# Engineering a nanobody against a STAS domain protein

The target was a STAS domain-containing protein from Hyphomonas sp. The site was a largely helical surface bordered by loops.

Target sequence: MTDLEAANSLVLETDLGAKAVAGLQAALLARRGRAIVIDARNVGHIGGGCLQLLLSAKLTWESDVQSFNLVSPSQTMIQALEFTGLDKAFSEEQGAIQ

Starting nanobody: QVQLQESGGGLVQAGGSLRLSCAASGYSVSDVIMGWYRQAPGKEREFVAAIFTDGVTIYADSVKGRFTISRDNAKNTVYLQMNSLKPEDTAVYYCAALSDSPPFNLYWGQGTQVTVSS

Computed backbone of the complex, before any changes:
Amino acid sequence: MTDLEAANSLVLETDLGAKAVAGLQAALLARRGRAIVIDARNVGHIGGGCLQLLLSAKLTWESDVQSFNLVSPSQTMIQALEFTGLDKAFSEEQGAIQ
Amino acid sequence: QVQLQESGGGLVQAGGSLRLSCAASGYSVSDVIMGWYRQAPGKEREFVAAIFTDGVTIYADSVKGRFTISRDNAKNTVYLQMNSLKPEDTAVYYCAALSDSPPFNLYWGQGTQVTVSS
């Protein structure tokens, strides 16, 4: 941890299936308004609802002109992001101009 | 043994529709993440659509509103309904399956050709 972002961080739970959507949404909304760090090291299962929620949150923080950083993704998170073509959206803050 | 078999490809005029099918064996389509990819000549294989175990669907931006992925658990089959087809949709379409827990096995079908004429 290289700066003061630790105060606005969210450690994702192991099971991000359908039952986790409401809790994740509430946790994200509670942290809106400033830069956020999302720690994904514990994720052992991720459903489409939680994945879409994380993508929606990233777009929301970008619209707020606040950084949204997903860090330490578990292999589960990496595989889901790669399978859906979202890995670059979460790992590259700016892609090459095409 | 896990197998994926695509069908439903063919030649269609721009603005037309096709429905691709992916019949799975060796596992239940409801237990894994199912998806469709495509590869046009000279391009990298690209994501088209996925349906997660919880039934939630995700689409590439280029196909949103035109393509629909769905699942029929009784037939152990996943579909891709493709509407308003454009010449740039021309590609080999691949069904894919990904287990969402270790060992994260990834399975591919052999592909079905979709050709959209202008």
């Amino acid at each position: 941890m290289t700066d003061l972002e630790a105060a606005n961080s969210l450690v994702l739970e192991t099971d991000l299936g359908a039952k986790a959507v409401a809790g994740l949404q509430a946790a994200l909304l509670a942290r809106r308004g400033r830069a956020i760090v999302i720690d994904a090291r514990n994720v052992g299962h991720i459903g489409g609802g939680c994945l879409q929620l994380l993508l929606s949150a990233k777009l929301t923080w970008e619209s707020d002109v606040q950084s949204f950083n997903l860090v330490s993704p578990s292999q589960t998170m990496i595989q889901a992001l790669e399978f859906t073509g979202l890995d670059k959206a979460f790992s590259e803050e700016q892609g090459a101009i095409q | 043994q896990v197998q994926l078999q695509e069908s439903g490809g063919g030649l269609v005029q721009a603005g037309g529709s096709l429905r691709l099918s992916c019949a799975a064996s060796g596992y239940s389509v409801s237990d894994v993440i199912m998806g469709w990819y495509r590869q046009a000549p000279g391009k990298e294989r690209e994501f088209v659509a996925a349906i997660f175990t919880d039934g939630v669907t995700i689409y590439a931006d280029s196909v949103k509103g035109r393509f629909t992925i769905s699942r029929d658990n009784a037939k152990n089959t996943v579909y891709l309904q493709m509407n308003s087809l454009k010449p740039e949709d021309t590609a080999v379409y691949y069904c894919a399956a990904l287990s969402d827990s270790p060992p994260f096995n990834l399975y591919w079908g052999q592909g079905t050709q979709v050709t959209v004429s202008s």

Residues were numbered sequentially along each chain, without an antibody numbering scheme. On one side of the site, target Gly47, Gly48, Gly49, Leu51 and Gln52 faced the nanobody's CDR2 loop. On the other, target Gln75, Thr76 and Gln79 faced CDR3, while target Phe83 lay among CDR1, CDR3 and framework residues. All replacements were made in the nanobody, and each candidate was compared with the parent sequence, the best design up to that point. Structures and binding effects alike were computed rather than measured.

## Candidate 1

The replacement p.Phe52Val shortened a CDR2 side chain that had rested against target Gly47, Gly48, Leu51 and Thr84. Predicted affinity decreased sharply. No reliable pose emerged, but glycines leave backbone exposed, and valine probably could not cover that surface as a flat ring did.

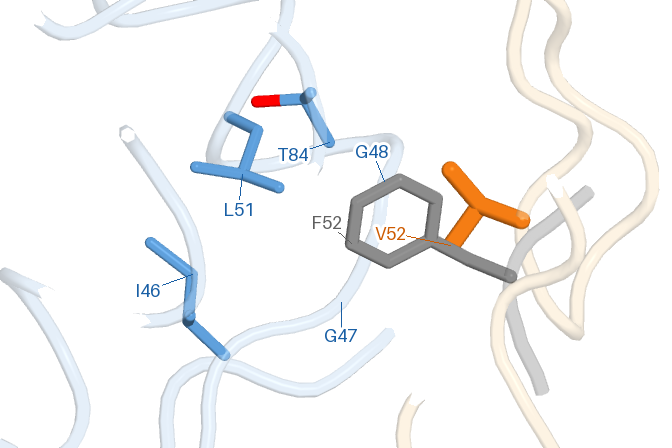
The p.Phe52Val site, with the old side chain in gray, the new one in orange, and target residues including Gly47, Gly48, Leu51 and Thr84 in blue. The close-ups each come from a single predicted structure, whose polar contacts are dashed; the description keeps to bonds found in a majority of the models.

## Candidate 2

This candidate combined p.Ile33Leu and p.Met34Val in CDR1 with p.Phe104Ser in CDR3. Ile33 had contacted target Phe83, Met34 had only grazed it, and Phe104 had covered target Gln75, Thr76 and Gln79. The combination ranked worse, and its placement was uncertain. Loss of the ring was a plausible cause, though not separable from the other changes.

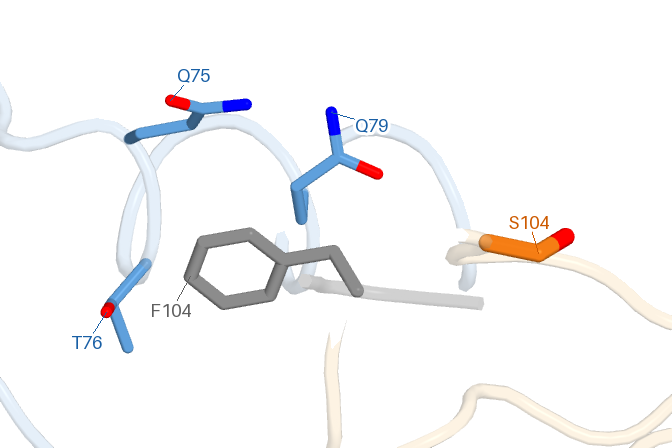
The p.Phe104Ser replacement, overlaid on the parent pose beside target Gln75, Thr76 and Gln79.

## Candidate 3

In CDR1, p.Val32Tyr enlarged a residue with no consistent target contact. Computed binding was essentially unchanged, and valine was retained. Tyrosine found no steady partner either, suggesting that the position lay outside the interface.

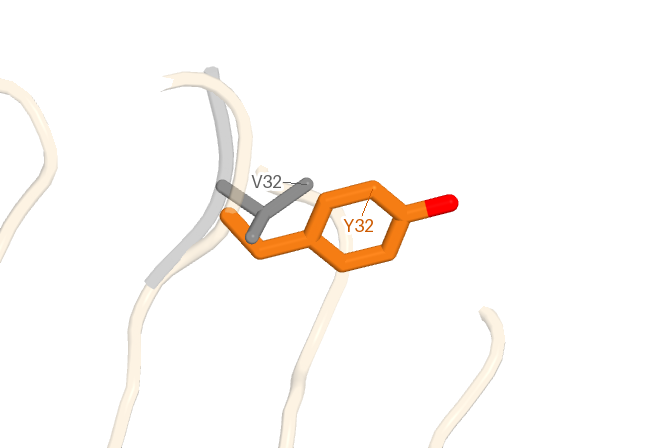
The p.Val32Tyr site, with no target residue near enough to be drawn.

## Candidate 4

With p.Phe52Arg, a flexible, charged side chain replaced the CDR2 ring lying over the target glycines and Leu51. The modelled interface deteriorated greatly, leaving no dependable pose. Burying a charge is costly, and this patch probably offered too little compensation.

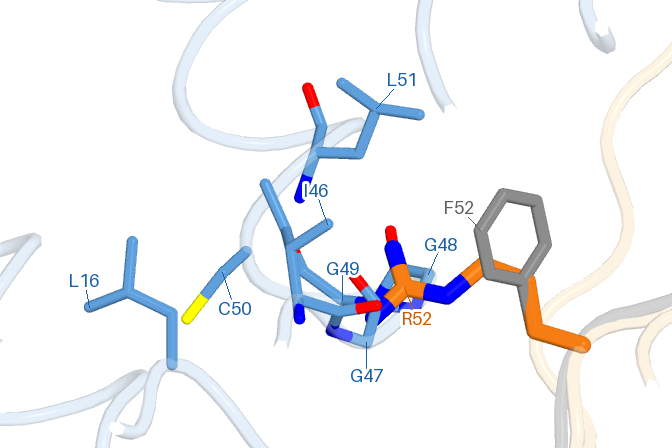
The p.Phe52Arg replacement, overlaid on the parent pose near target Leu16 and Ile46 through Leu51.

## Candidate 5

The CDR3 replacement p.Leu106Tyr altered a neighbor of target Phe83. The candidate ranked about level with the parent sequence and was not adopted.

Tyr106 lay against target Gln79 and Phe83 and hydrogen-bonded to the backbone of Gln79 and Ala80. The pose shifted, however: binder Ile33 and Phe47 gained contacts, while Phe52 and Asp54 left target Gly47, and Asp54 lost its bond to the target Gly48 backbone. Gains and losses apparently cancelled.

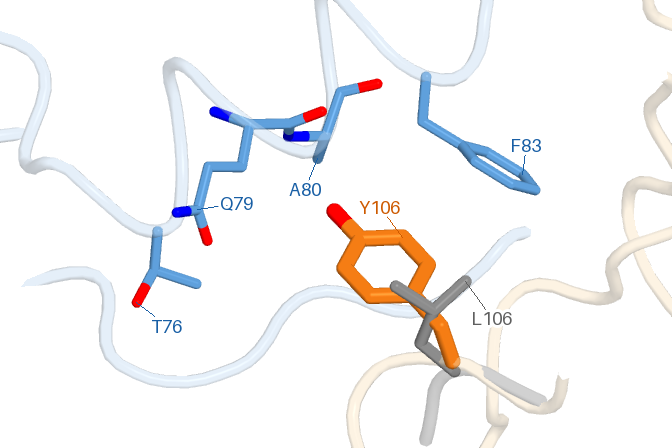
The p.Leu106Tyr site near target Gln79, Ala80 and Phe83, with the parent overlaid on the new pose.

## Candidate 6

The replacement p.Phe104Tyr added a hydroxyl to the CDR3 ring facing target Gln75, Thr76 and Gln79. Predicted affinity increased, and this became the parent sequence.

Tyr104 kept the packing, hydrogen-bonded to target Thr76, and used its own backbone to bond to target Gln79. Tyrosine probably suited this polar patch because it supplied a bonding group while preserving the ring's shape.

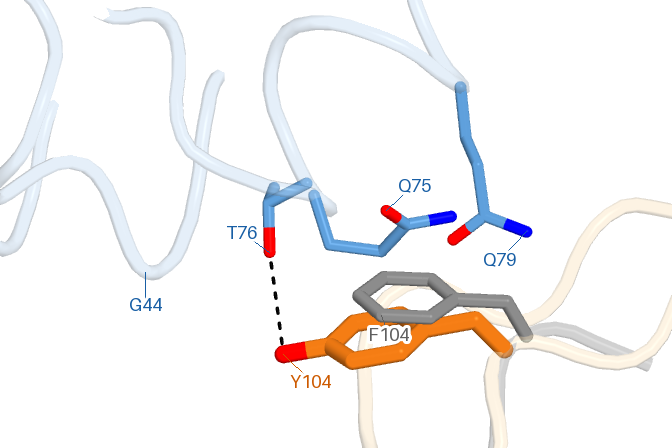
The p.Phe104Tyr site with target Gly44, Gln75, Thr76 and Gln79.

## Candidate 7

Here p.Gly35Tyr in CDR1 and p.Ala50Arg in CDR2 accompanied p.Tyr104Arg. Gly35 had brushed target Phe83, Ala50 had sat against it, and Tyr104 had engaged the patch around target Thr76. Computed binding went down steeply, and no trustworthy pose was found. Crowding near target Phe83 or loss of the tyrosine ring could have been responsible.

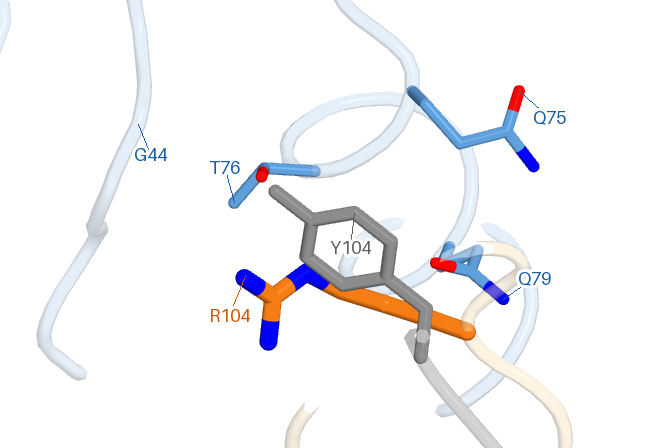
The p.Tyr104Arg replacement, overlaid on the parent pose near target Gln75, Thr76 and Gln79.

## Candidate 8

The replacements p.Ile33Phe and p.Ala50Asn changed neighbors of target Phe83, while p.Asp100Thr changed a CDR3 residue hydrogen-bonded to target His45. Together they were expected to hurt binding severely. Without a reliable pose, added bulk and polarity beside the target ring remained only a possible explanation.

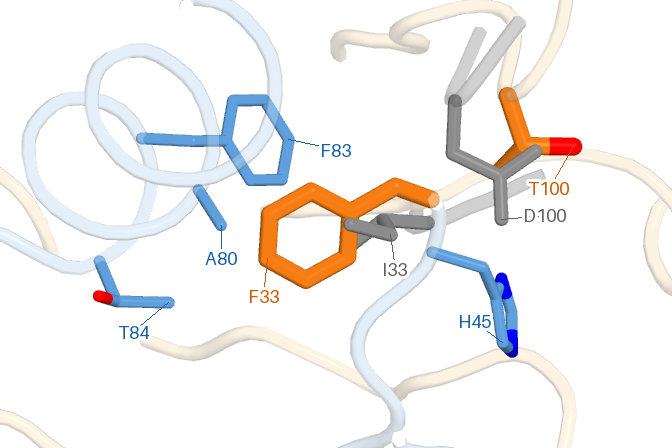
The p.Ile33Phe and p.Asp100Thr replacements, overlaid on the parent pose with target His45, Ala80, Phe83 and Thr84.

## Candidate 9

The replacement p.Ile33Trp put a large indole where isoleucine had touched target Phe83. This candidate ranked far worse and could not be placed with confidence. Tryptophan may have been difficult to accommodate among the surrounding side chains of this parent sequence.

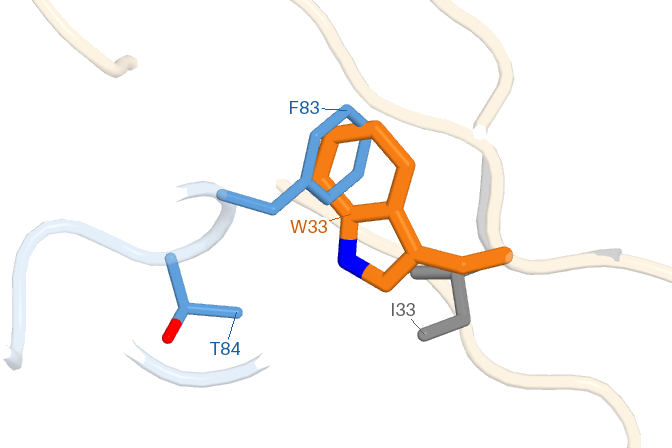
The p.Ile33Trp replacement, overlaid on the parent pose beside target Phe83 and Thr84.

## Candidate 10

In CDR3, p.Leu98Asn introduced an amide where leucine had lain against target Gln79 and Phe83. Computed binding went down. Asn98 still touched target Phe83 and hydrogen-bonded to Gln79, but that bond apparently did not repay the loss of nonpolar packing.

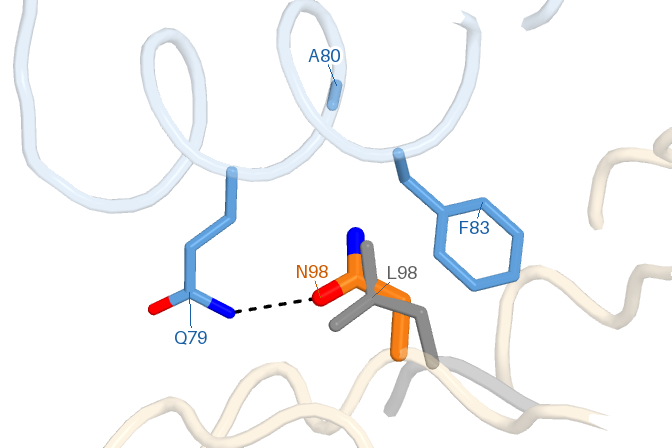
The p.Leu98Asn site with target Gln79, Ala80 and Phe83.

## Candidate 11

With p.Phe52Met, a flexible nonpolar chain replaced the ring contacting target Gly47, Gly48, Leu51 and Thr84. The modelled interface deteriorated.

Met52 reached only target Gly48 and Leu51. Binder Thr57 lost its backbone bond to target Gln52, and binder Ile58 lost contact with target Leu51 and Gln52, although framework Tyr37 gained a bond to the target Glu82 backbone. The ring therefore seemed to help seat the neighboring stretch of CDR2.

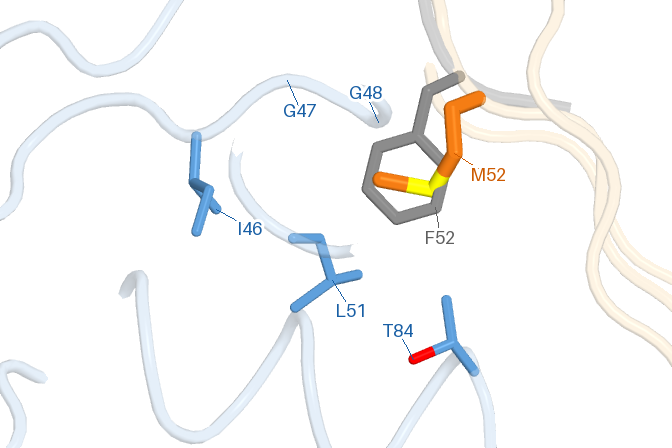
The p.Phe52Met site with target Gly47, Gly48, Leu51 and Thr84.

## Candidate 12

This candidate joined p.Ile33Trp, p.Val56Ala and p.Leu98Asn. Ile33 had touched target Phe83, Val56 in CDR2 had met target Gly48 and Gln52, and Leu98 had contacted target Gln79 and Phe83. The modelled interface improved, and all three replacements entered the parent sequence.

Trp33 spread across target Gln79, Ala80 and Phe83, Ala56 retained target Gly48, and Asn98 retained target Phe83. Binder Tyr37 bonded to the target Glu82 backbone and binder Phe52 reached target Ala80, while binder Asp100 lost its bond to target His45.

Both p.Ile33Trp and p.Leu98Asn had ranked worse alone. Smaller residues at 56 and 98 may have let the indole settle, but p.Val56Ala was never tested alone, so the credit belonged to the combination.

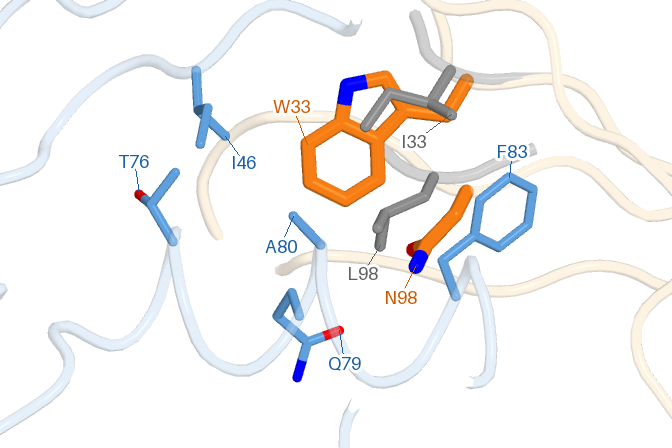
The p.Ile33Trp and p.Leu98Asn sites with target Thr76, Gln79, Ala80 and Phe83.

## Candidate 13

The replacement p.Phe52Leu removed the ring that now spanned target Gly47, Gly48, Leu51, Ala80 and Thr84. A large decrease in predicted affinity followed. Leu52 touched only target Gly48, while binder Trp33 and Asp54 lost packing against target Gln79 and Gly47, respectively. Hydrophobicity alone seemed insufficient without the ring's reach and flat face.

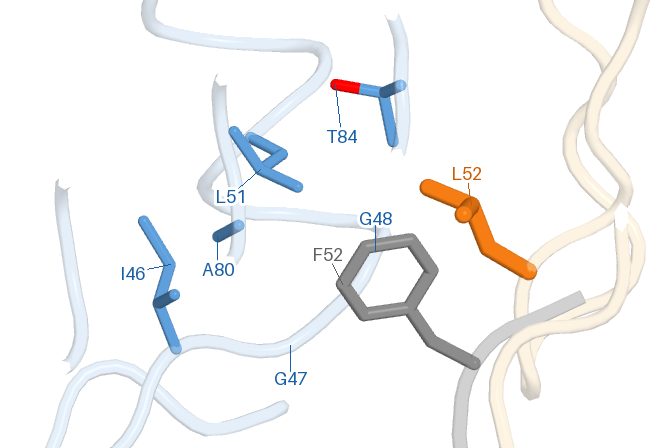
The p.Phe52Leu site with target Gly47, Gly48, Leu51, Ala80 and Thr84.

## Candidate 14

Here p.Thr53Ser in CDR2 came with p.Ala96Leu and p.Tyr104Ile in CDR3. Thr53 had skimmed target His45, Ala96 had adjoined target Phe83, and Tyr104 had bonded to target Thr76. The candidate ranked far worse, with an unresolved pose. Crowding at 96 and loss of the ring at 104 were both plausible causes.

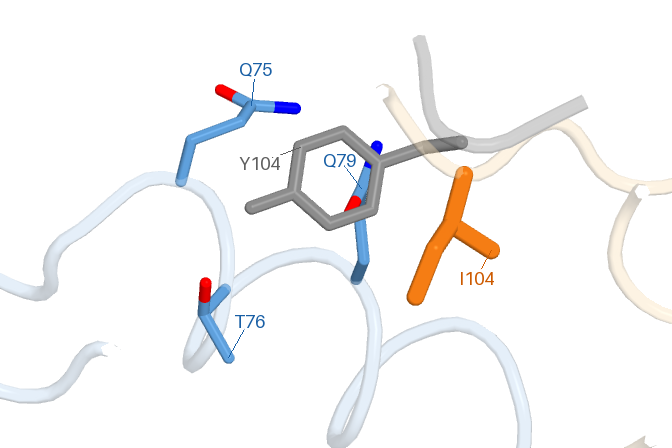
The p.Tyr104Ile site with target Gln75, Thr76 and Gln79.

## Candidate 15

The replacements were p.Gly35Trp, p.Ala56Val and p.Tyr104Leu. Gly35 had scarcely reached target Phe83, Ala56 had touched target Gly48, and Tyr104 had covered target Gln75, Thr76 and Gln79. Computed binding went down markedly.

Trp35 met target Phe83 and Thr84, and Val56 regained target Gln52. Leu104 reached target Phe83 but lost Gln75 and the bond to Thr76. Binder Trp33, Tyr37 and Ala50 also lost contacts, suggesting that added bulk had disturbed the existing fit.

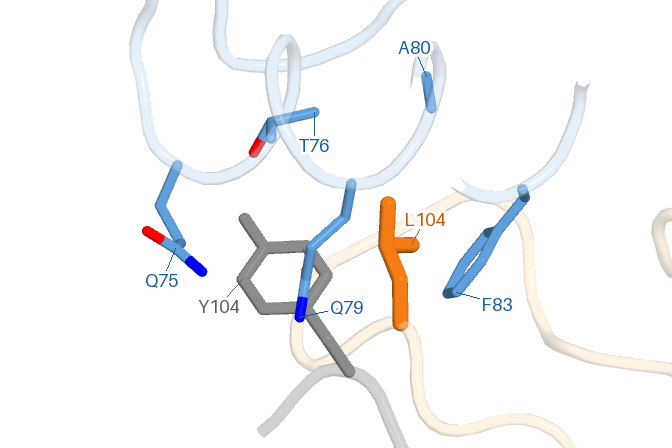
The p.Tyr104Leu site with target Gln75, Thr76, Gln79 and Phe83.

## Candidate 16

In CDR3, p.Asp100Gly removed a side chain that by now only grazed target His45. The change was expected to help binding and was carried forward.

Gly100 made no persistent target contact, but binder Asn98 gained a hydrogen bond to target Gln79. Glycine may have relaxed the loop, or removing a poorly paired charge may have been favorable.

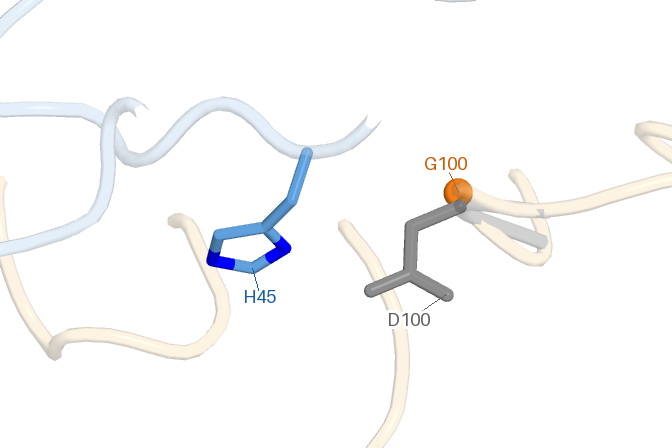
The p.Asp100Gly site with target His45.

## Candidate 17

This candidate carried p.Trp33Leu, p.Ile58Arg and p.Tyr104Asn. Trp33 had covered target Gln79, Ala80 and Phe83, Ile58 in CDR2 had met target Leu51, Gln52 and Thr84, and Tyr104 had occupied the patch around target Thr76. The modelled interface deteriorated severely.

Leu33 touched target Phe83 and Thr84, Arg58 contacted target Leu86 and bonded to the Thr84 backbone, and Asn104 had no steady partner. Binder Thr57 and Asn98 lost hydrogen bonds, though binder Asn105 gained one to target Gln79. The new polar contacts probably could not replace the lost packing.

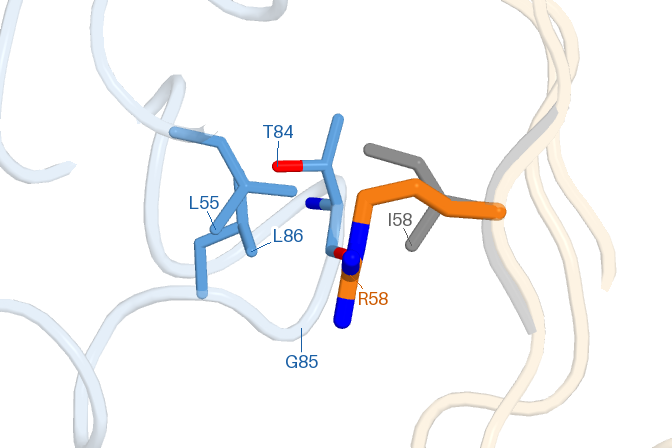
The p.Ile58Arg site near target Leu55, Thr84, Gly85 and Leu86, with the parent overlaid on the new pose.

## The final design and the target's preferences

Candidate 16 was the best overall, carrying p.Ile33Trp, p.Val56Ala, p.Leu98Asn, p.Asp100Gly and p.Phe104Tyr. It ranked far better than the starting nanobody, and its interface was predicted with confidence.

Final sequence: QVQLQESGGGLVQAGGSLRLSCAASGYSVSDVWMGWYRQAPGKEREFVAAIFTDGATIYADSVKGRFTISRDNAKNTVYLQMNSLKPEDTAVYYCAANSGSPPYNLYWGQGTQVTVSS

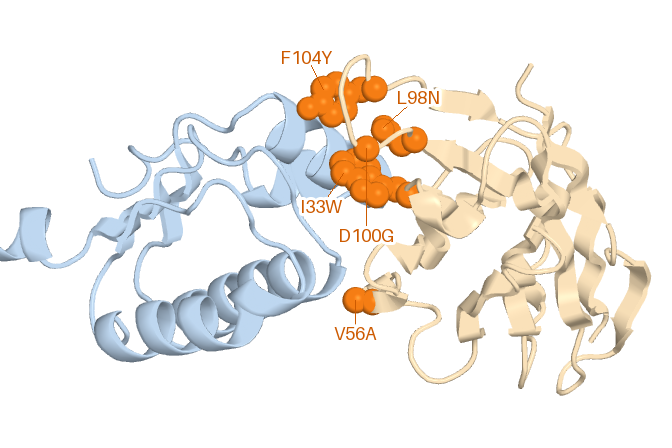
The final complex, with the target in pale blue, the nanobody in pale orange, and side chains differing from the start as orange spheres.

The predictions favored aromatic binder residues on both sides of the site. Phe52 covered the target's glycine-rich patch and outranked valine, leucine, methionine and arginine, while Tyr104 combined packing with a hydrogen bond to target Thr76. Binder Asp54, Thr57 and Ile58 supplied further CDR2 contacts, and binder Tyr37, Phe47, Ala50, Ala96 and Leu106 surrounded target Phe83. Binder Trp33 was favored only in company with Ala56 and Asn98, and in that setting glycine was preferred to aspartate at 100.

The predictions argued against removing the ring at binder position 52. Less directly, because the evidence came from combined replacements, they also discouraged nonaromatic residues at 104 and larger side chains at 35, 50 and 96, where small residues appeared to leave room for target Phe83.